The site considered here on NifW, a nitrogenase-stabilizing protein from Vibrio, poses a problem of mixed chemistry. Its helices and loops present nonpolar side chains beside charges of both signs, so a binder must cover the former without leaving the latter buried and unpaired.

Target sequence: MNDRQKQQISALSSAEDFCEYFGIEYSKILLQTKRIPLLRMYHYLLASMEKETEHSFTDYQKALRIAYRQIEKGNELAFNPSNCDGCSDCD

Starting nanobody (VHH): DVQLVESGGGVVQPGGSLRLSCVASGYTGSFLLMGWYRQAPGKEREKVAHIYLDGFTIYADSAKGRFTISRDESKNTVYLQMNSLRPEDTAAYYCRAVELRYLPDYWGQGTLVTVSS

Co-folded model of the target and the binder:
């Protein structure tokens, strides 16, 4: 991805911003009620790709689309106290 | 109890092909992702390929163009088709699966692939 795309993605802060940027149709009510589980799954999927290089636009788009479809089905990542491994600001 | 069992490893000559299989038992849902990893003697374990829900796939650079990951949901099985094999592909190959609702990640015990002339 080019530097402008990186800046645009780094400025995104809400689930709505992410869906709009990557062209994912969404329900506002669903995002309001499931924001945290959606973003947790989205970030898990990106990390799980284990890329040595930076993610492409397609990587972000696919991760978000998969996460959204799972949340839409009522599926969420399991809560795990160790999900905060390597994170000093998990509280 | 979820268990992953790999099969299909063996000895082949350079340029040959193998198809690895990984059957998940004790599980009735869909995995968020399944994948293959490998570890050659004296090297760190490395990702070979992942397949996600909806069929999205990611490959290590060393596998692109030669290896294909696929999944048969009706049999809860993931495959790795390996073509144009090289001696540097010699390794133990491990299956991995990640569930949405269960912890931890599941790993198989591995299947050995040897590519020698």
């Amino acid at each position: 991805m080019n530097d402008r795309q990186k800046q645009q993605i780094s400025a995104l802060s809400s689930a709505e911003d992410f869906c709009e940027y990557f062209g994912i149709e969404y329900s506002k009510i669903l995002l309001q009620t499931k924001r945290i589980p959606l973003l947790r799954m989205y970030h898990y999927l990106l990390a799980s790709m284990e890329k040595e290089t930076e993610h492409s636009f397609t990587d972000y788009q696919k991760a978000l689309r998969i996460a959204y479809r799972q949340i839409e089905k009522g599926n969420e990542l399991a809560f795990n106290p160790s999900n905060c491994d390597g994170c000093s600001d998990c509280d | 109890d979820v268990q992953l069992v790999e099969s299909g490893g063996g000895v082949v000559q350079p340029g040959g092909s193998l198809r690895l299989s990984c059957v998940a038992s004790g599980y009735t849902g869909s995995f968020l992702l399944m994948g293959w990893y490998r570890q050659a003697p004296g090297k760190e374990r490395e990702k070979v390929a992942h397949i996600y829900l909806d069929g999205f796939t990611i490959y290590a650079d060393s596998a692109k163009g030669r290896f294909t990951i696929s999944r048969d949901e009706s049999k809860n099985t993931v495959y790795l088709q390996m073509n144009s094999l090289r001696p540097e592909d010699t390794a133990a190959y491990y299956c991995r699966a990640v569930e949405l609702r269960y912890l931890p990640d599941y790993w198989g015990q591995g299947t050995l692939v040897t590519v020698s002339s």

All structures and binding outcomes described here are computed, not measured. Numbering is sequential along each chain and follows no antibody scheme. Mutations are always in the binder.

## Trial 1

Phe56Met replaces a CDR2 ring that rests against target Met49 and Lys62. Predicted binding is reduced relative to the starting design. Methionine reaches the same residues, suggesting that a flat, rigid ring fits them better than a flexible chain.

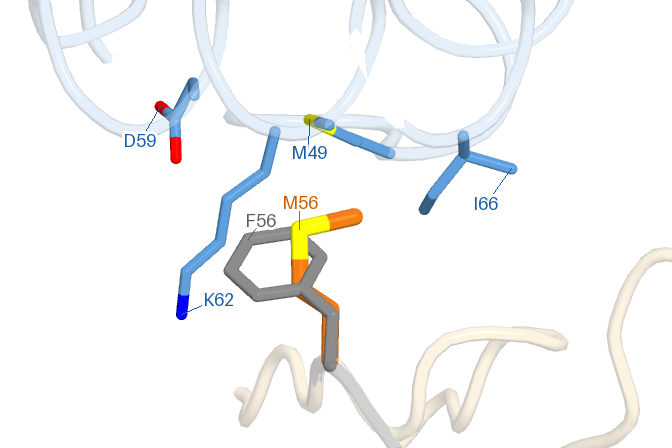
Phe56Met is shown with the old side chain in gray, the new one in orange, and target Met49, Asp59, Lys62 and Ile66 in blue. Here and below, any dashes link polar atoms that lie close in one sampled model; only those that persist from model to model count as bonds in the text.

## Trial 2

Leu33Glu/Leu53Phe/Leu100Arg alters a leucine in each CDR. Leu33 grazes target Ser48, Leu53 meets target Gln70, and Leu100 lies against target Met41 and Asn75. The variant comes out far behind in the prediction. No reliable binding geometry emerges; the new charges may be poorly accommodated, but no mutation is isolated.

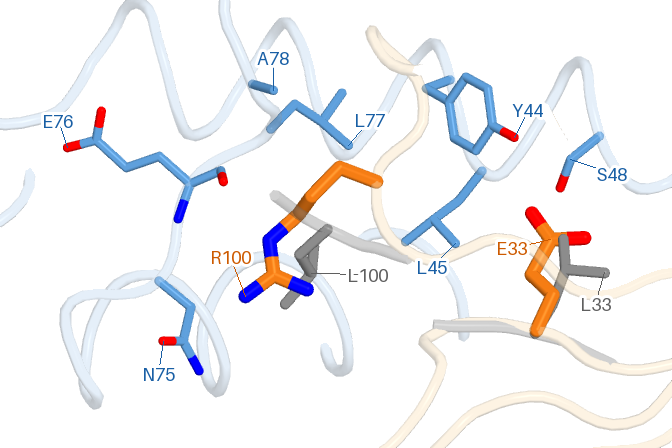
Leu100Arg and Leu33Glu are overlaid on the earlier pose, near target Tyr44, Ser48, Asn75 and Leu77.

## Trial 3

His50Ser/Tyr52Asn/Leu100Ile changes Leu100 again, along with two CDR2 residues. His50 hydrogen-bonds to the target's Ser48 backbone. Tyr52 contacts target Leu45, Met49 and Ile66, and hydrogen-bonds to the Ser48 side chain and the Ser48 and Met49 backbone. Predicted affinity is much lower. The complex is uncertain, and the shorter CDR2 side chains may fall short of these partners.

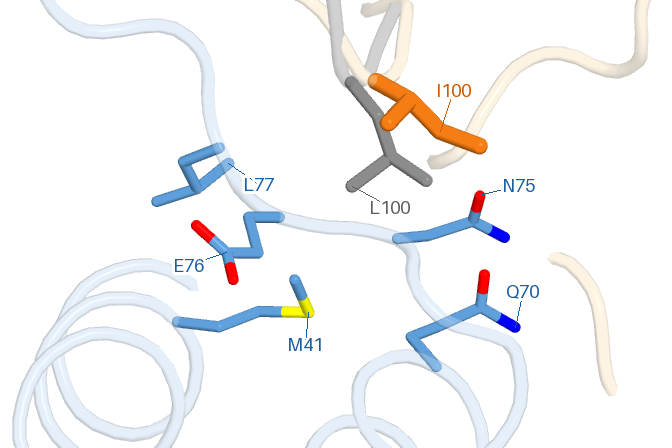
Leu100Ile is superimposed on the earlier pose beside target Met41, Asn75 and Leu77.

## Trial 4

Tyr52Val changes only the tyrosine bonded to target Ser48 and Met49. By the model, this variant is far less likely to bind. It cannot be placed reliably, plausibly because valine has neither the ring's reach nor its hydroxyl.

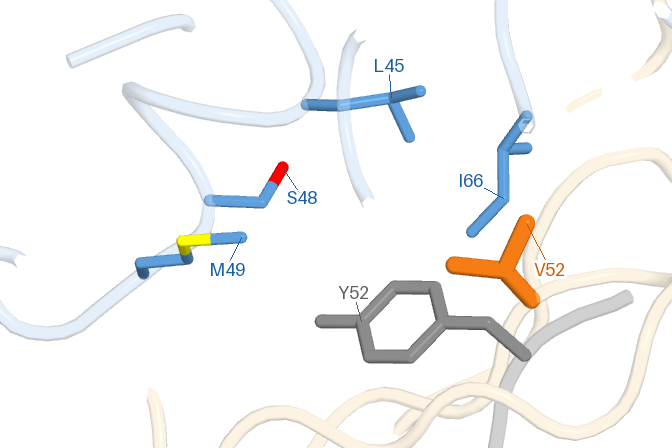
Tyr52Val appears with target Leu45, Ser48, Met49 and Ile66.

## Trial 5

His50Lys/Phe56Glu/Leu103Thr replaces the histidine bonded to target Ser48, the ring on target Met49 and Lys62, and a CDR3 leucine that brushes target Ala78 and Asn80. Predicted binding is sharply reduced. Without a dependable structure, a penalty for burying the new charges is only one possibility.

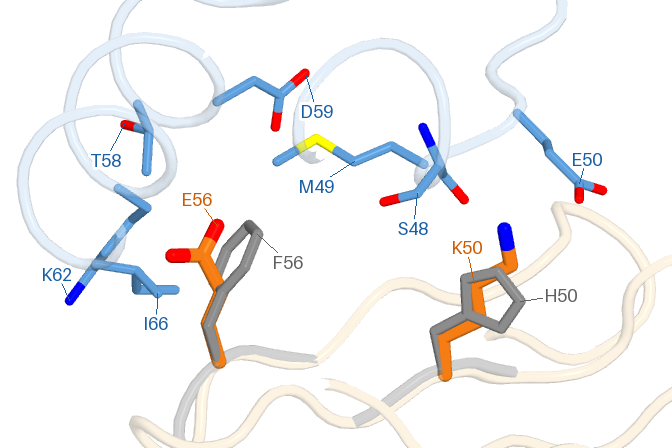
Phe56Glu and His50Lys are laid over the earlier pose, with target Ser48, Met49, Asp59 and Lys62.

## Trial 6

Phe56Glu alone puts an acid where the ring meets target Met49 and Lys62. Predicted affinity is much lower, and no credible pose results. As with methionine, lost aromatic packing is a likely cause, for which the nearby target lysine apparently does not compensate.

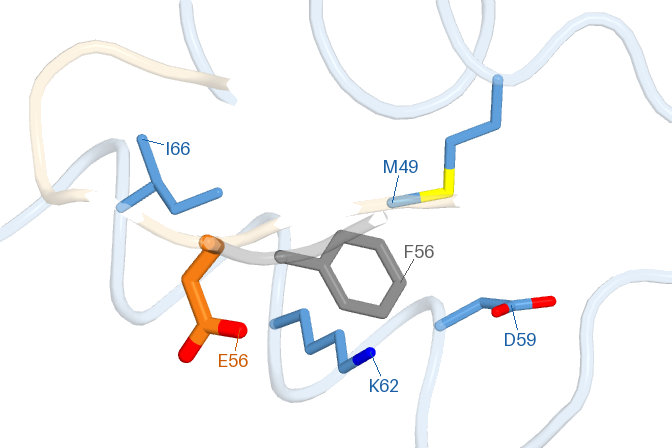
Phe56Glu is drawn with target Met49, Asp59, Lys62 and Ile66.

## Trial 7

Asp105Tyr enlarges a CDR3 residue in marginal contact with target Tyr44. The variant comes out behind in the prediction. The tyrosine only skims target Cys84 and Asp85, and these contacts do not explain the loss.

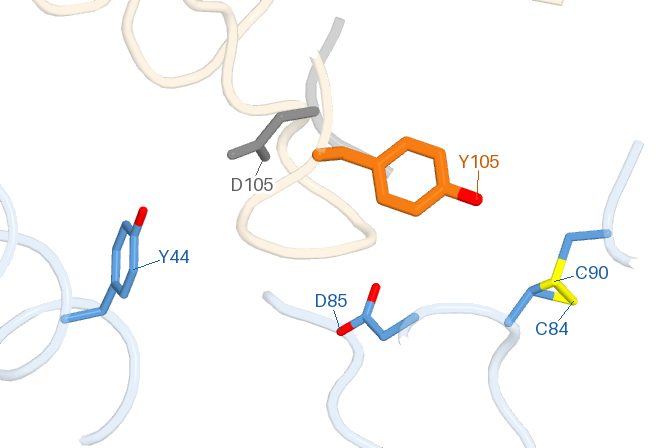
Asp105Tyr appears with target Tyr44, Cys84, Asp85 and Cys90.

## Trial 8

Leu33His/Asp54Phe/Leu100Gly changes residues lightly touching target Ser48 and Ile66, respectively, and removes the side chain against target Met41 and Asn75. The model finds binding far less likely and gives no trustworthy pose. Added bulk, lost packing or a looser CDR3 could each contribute.

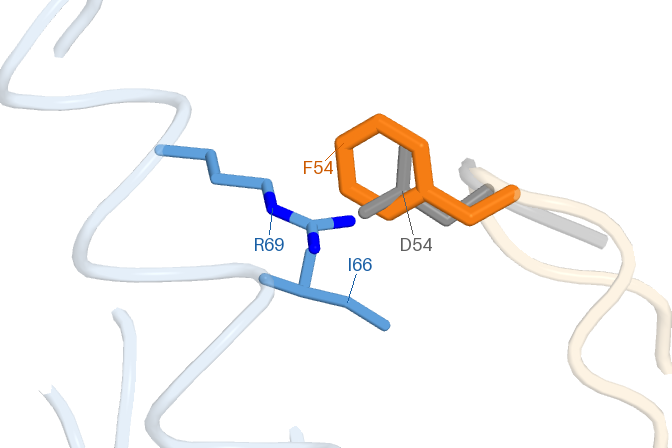
Asp54Phe is overlaid on the earlier pose near target Ile66 and Arg69.

## Trial 9

Asp54Glu adds a methylene to a CDR2 acid that just reaches target Ile66. Predicted binding is improved, and this variant becomes the best design so far. Glu54 lies against target Arg69 and forms a salt bridge with it. Since the charge is unchanged, the gain probably comes from reach.

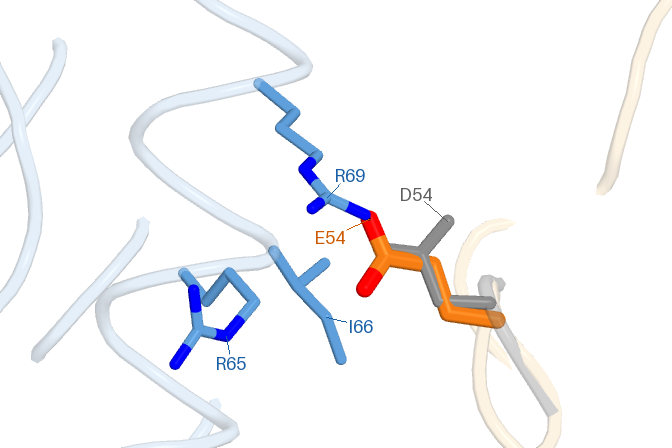
Asp54Glu is shown with target Arg65, Ile66 and Arg69.

## Trial 10

Tyr52Phe/Glu54Asp/Ile58Leu removes the hydroxyl from the tyrosine bonded to target Ser48 and Met49, shortens the acid paired with target Arg69, and reshapes a CDR2 contact with target Met49 and Lys51. Predicted affinity is far lower than for the Glu54 design. No reliable complex is obtained; the reversion probably costs the salt bridge, but its share cannot be separated here.

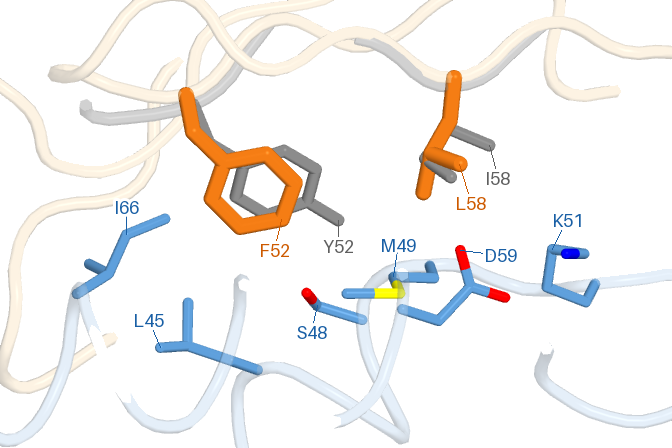
Tyr52Phe and Ile58Leu are superimposed on the earlier pose with target Leu45, Ser48, Met49 and Lys51.

## Trial 11

Leu32Lys/Arg96Ser/Leu103Phe spans CDR1 and CDR3. Leu32 contacts target Tyr44 and Leu45, Arg96 forms a salt bridge with target Glu50, and Leu103 now rests on target Tyr44 and Leu77. The prediction puts this variant far behind. Its placement is uncertain, and either a charge on the nonpolar patch or the missing ion pair could matter, as could the larger ring.

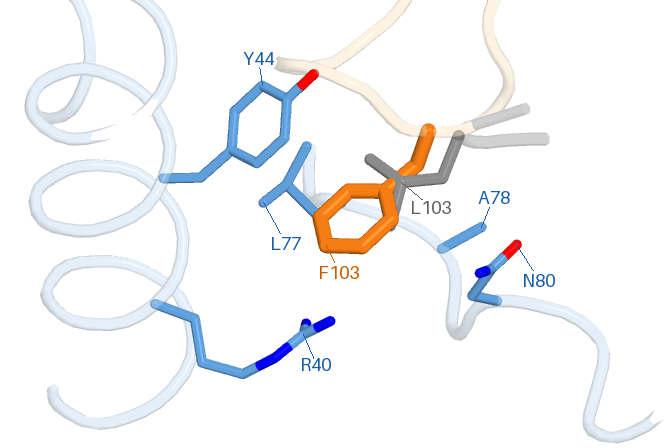
Leu103Phe is laid over the earlier pose near target Arg40, Tyr44 and Leu77.

## Trial 12

Tyr52Leu substitutes an aliphatic side chain for the tyrosine engaging target Leu45, Ser48 and Met49. Predicted binding is greatly reduced, with no dependable pose. Together with valine, this suggests that hydrophobicity alone is insufficient here.

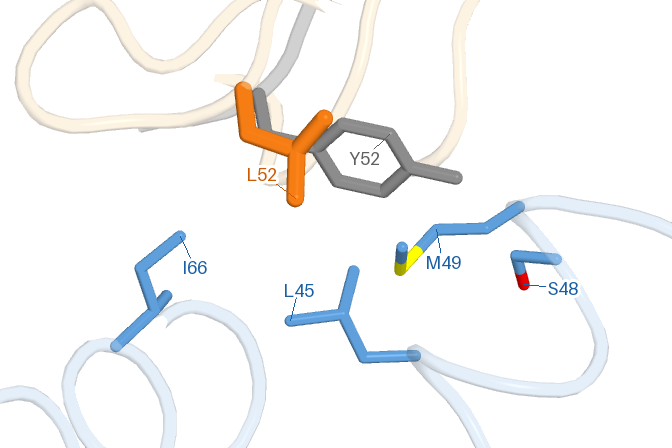
Tyr52Leu is drawn with target Leu45, Ser48, Met49 and Ile66.

## Trial 13

Tyr52Phe keeps the ring against target Leu45 and Met49 and deletes only its hydroxyl. Predicted affinity is much lower. Phenylalanine contacts target Leu45, Ser48 and Met49, and binder His50 gains contact with target Glu50, but the hydrogen bonds from position 52 disappear. Those bonds are therefore the likeliest reason that tyrosine is preferred.

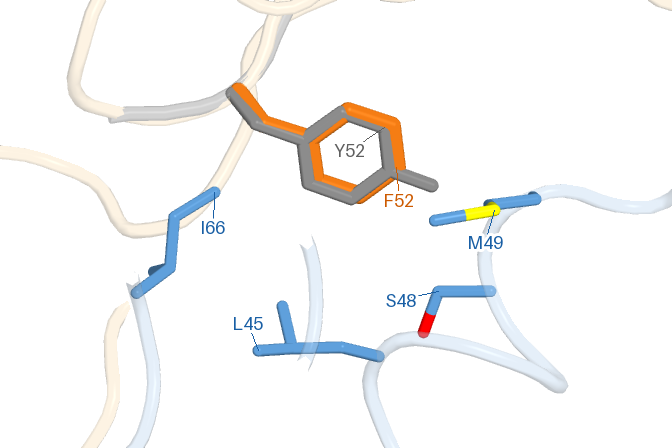
Tyr52Phe appears with target Leu45, Ser48, Met49 and Ile66.

## Trial 14

His50Asn/Arg96Asn/Arg101Val replaces the partners of the target's Ser48 backbone and Glu50, plus a CDR3 arginine grazing target Ala78. By the model, binding is much less likely. The geometry is unresolved; losing Arg96, as in trial 11, may contribute, although neither trial isolates it.

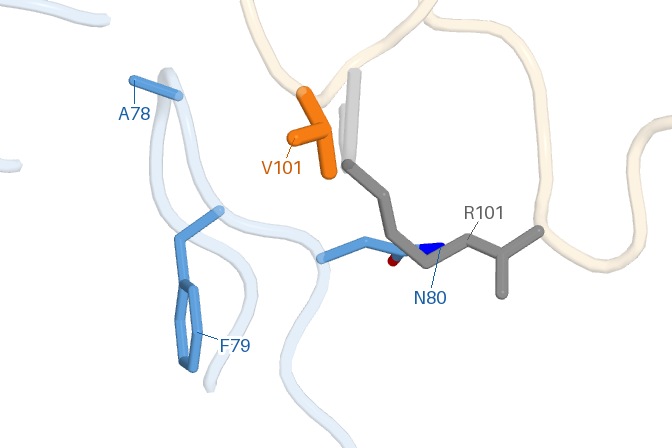
Arg101Val is shown near target Ala78, Phe79 and Asn80.

## Trial 15

Leu32Ile/Leu53Pro/Gly55Asp alters the leucine on target Tyr44 and Leu45, the leucine on target Ile66 and Gln70, and a CDR2 glycine with no persistent target contact. Predicted affinity is higher, and all three mutations join Glu54 in the best design so far.

Ile32 contacts target Leu45 and Gln70, Pro53 rests on target Ile66, and Asp55 still lacks a steady partner. Binder Phe56 also gains contact with Ile66. Proline may hold CDR2 in a favorable shape, but the credit belongs to the combination.

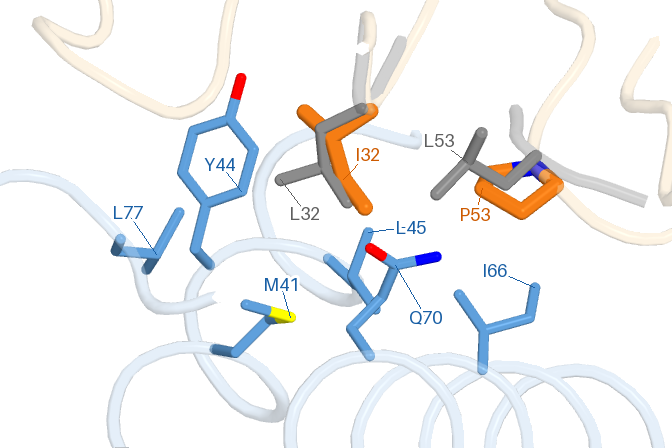
Leu32Ile and Leu53Pro are drawn with target Tyr44, Leu45, Ile66 and Gln70.

## Trial 16

Ser30Arg/Ile58Leu/Arg101Lys changes a CDR1 serine brushing target Asn75, the isoleucine against target Met49, and the arginine grazing target Ala78. Predicted binding is reduced relative to the trial 15 design.

Arg30 hydrogen-bonds to target Asn75, Leu58 contacts target Met49 and His55, and Lys101 remains peripheral. Binder Phe56 gains target Asp59, but both it and binder Tyr52 lose their packing against Met49, and Tyr52 loses its bond to that residue's backbone. These losses probably outweigh the additions.

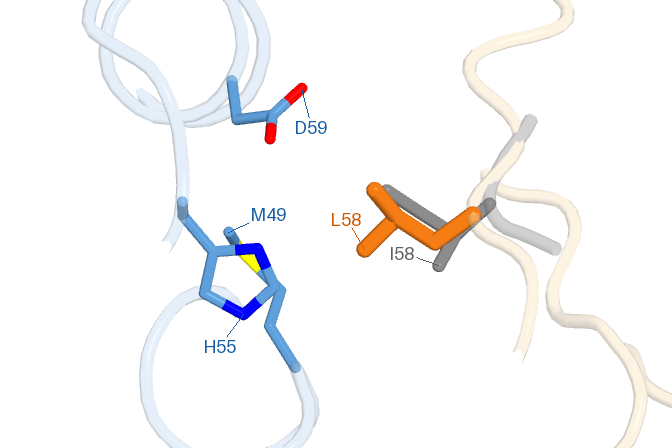
Ile58Leu appears with target Met49, His55 and Asp59.

## What the predictions favor

The best design overall comes from trial 15 and carries Leu32Ile/Leu53Pro/Asp54Glu/Gly55Asp. Its predicted binding is greatly improved over the start, and its interface is modelled with moderate confidence.

Final sequence: DVQLVESGGGVVQPGGSLRLSCVASGYTGSFILMGWYRQAPGKEREKVAHIYPEDFTIYADSAKGRFTISRDESKNTVYLQMNSLRPEDTAAYYCRAVELRYLPDYWGQGTLVTVSS

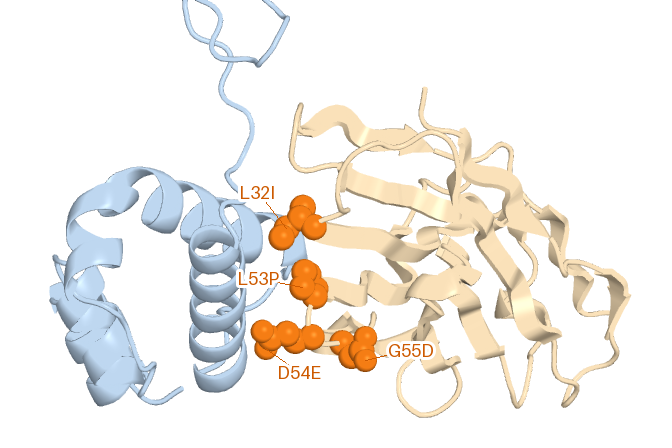
The final complex shows the target in pale blue and the binder in pale orange, with side chains that differ from the start as orange spheres.

The predictions favor a binder whose CDR2 fits closely around target Ser48 and Met49. Single mutations support a ring with a hydroxyl at binder position 52, an aromatic side chain at 56, and an acid at 54 long enough to reach target Arg69.

Other preferences rest on modelled contacts or combined mutations. Nonpolar binder residues Ile32, Pro53, Ile58, Leu100 and Leu103 together cover target Met41, Tyr44, Leu45, Met49, Ile66 and Leu77. Binder His50 and Lys47 hydrogen-bond to the target backbone, while binder Arg96 and Tyr37 engage target Glu50.

The predictions argue against removing the Tyr52 hydroxyl, making position 56 flexible or acidic and, less certainly, charging the nonpolar contacts or giving up Arg96. New contacts at the rim appear to be a poor trade for a looser fit around target Met49.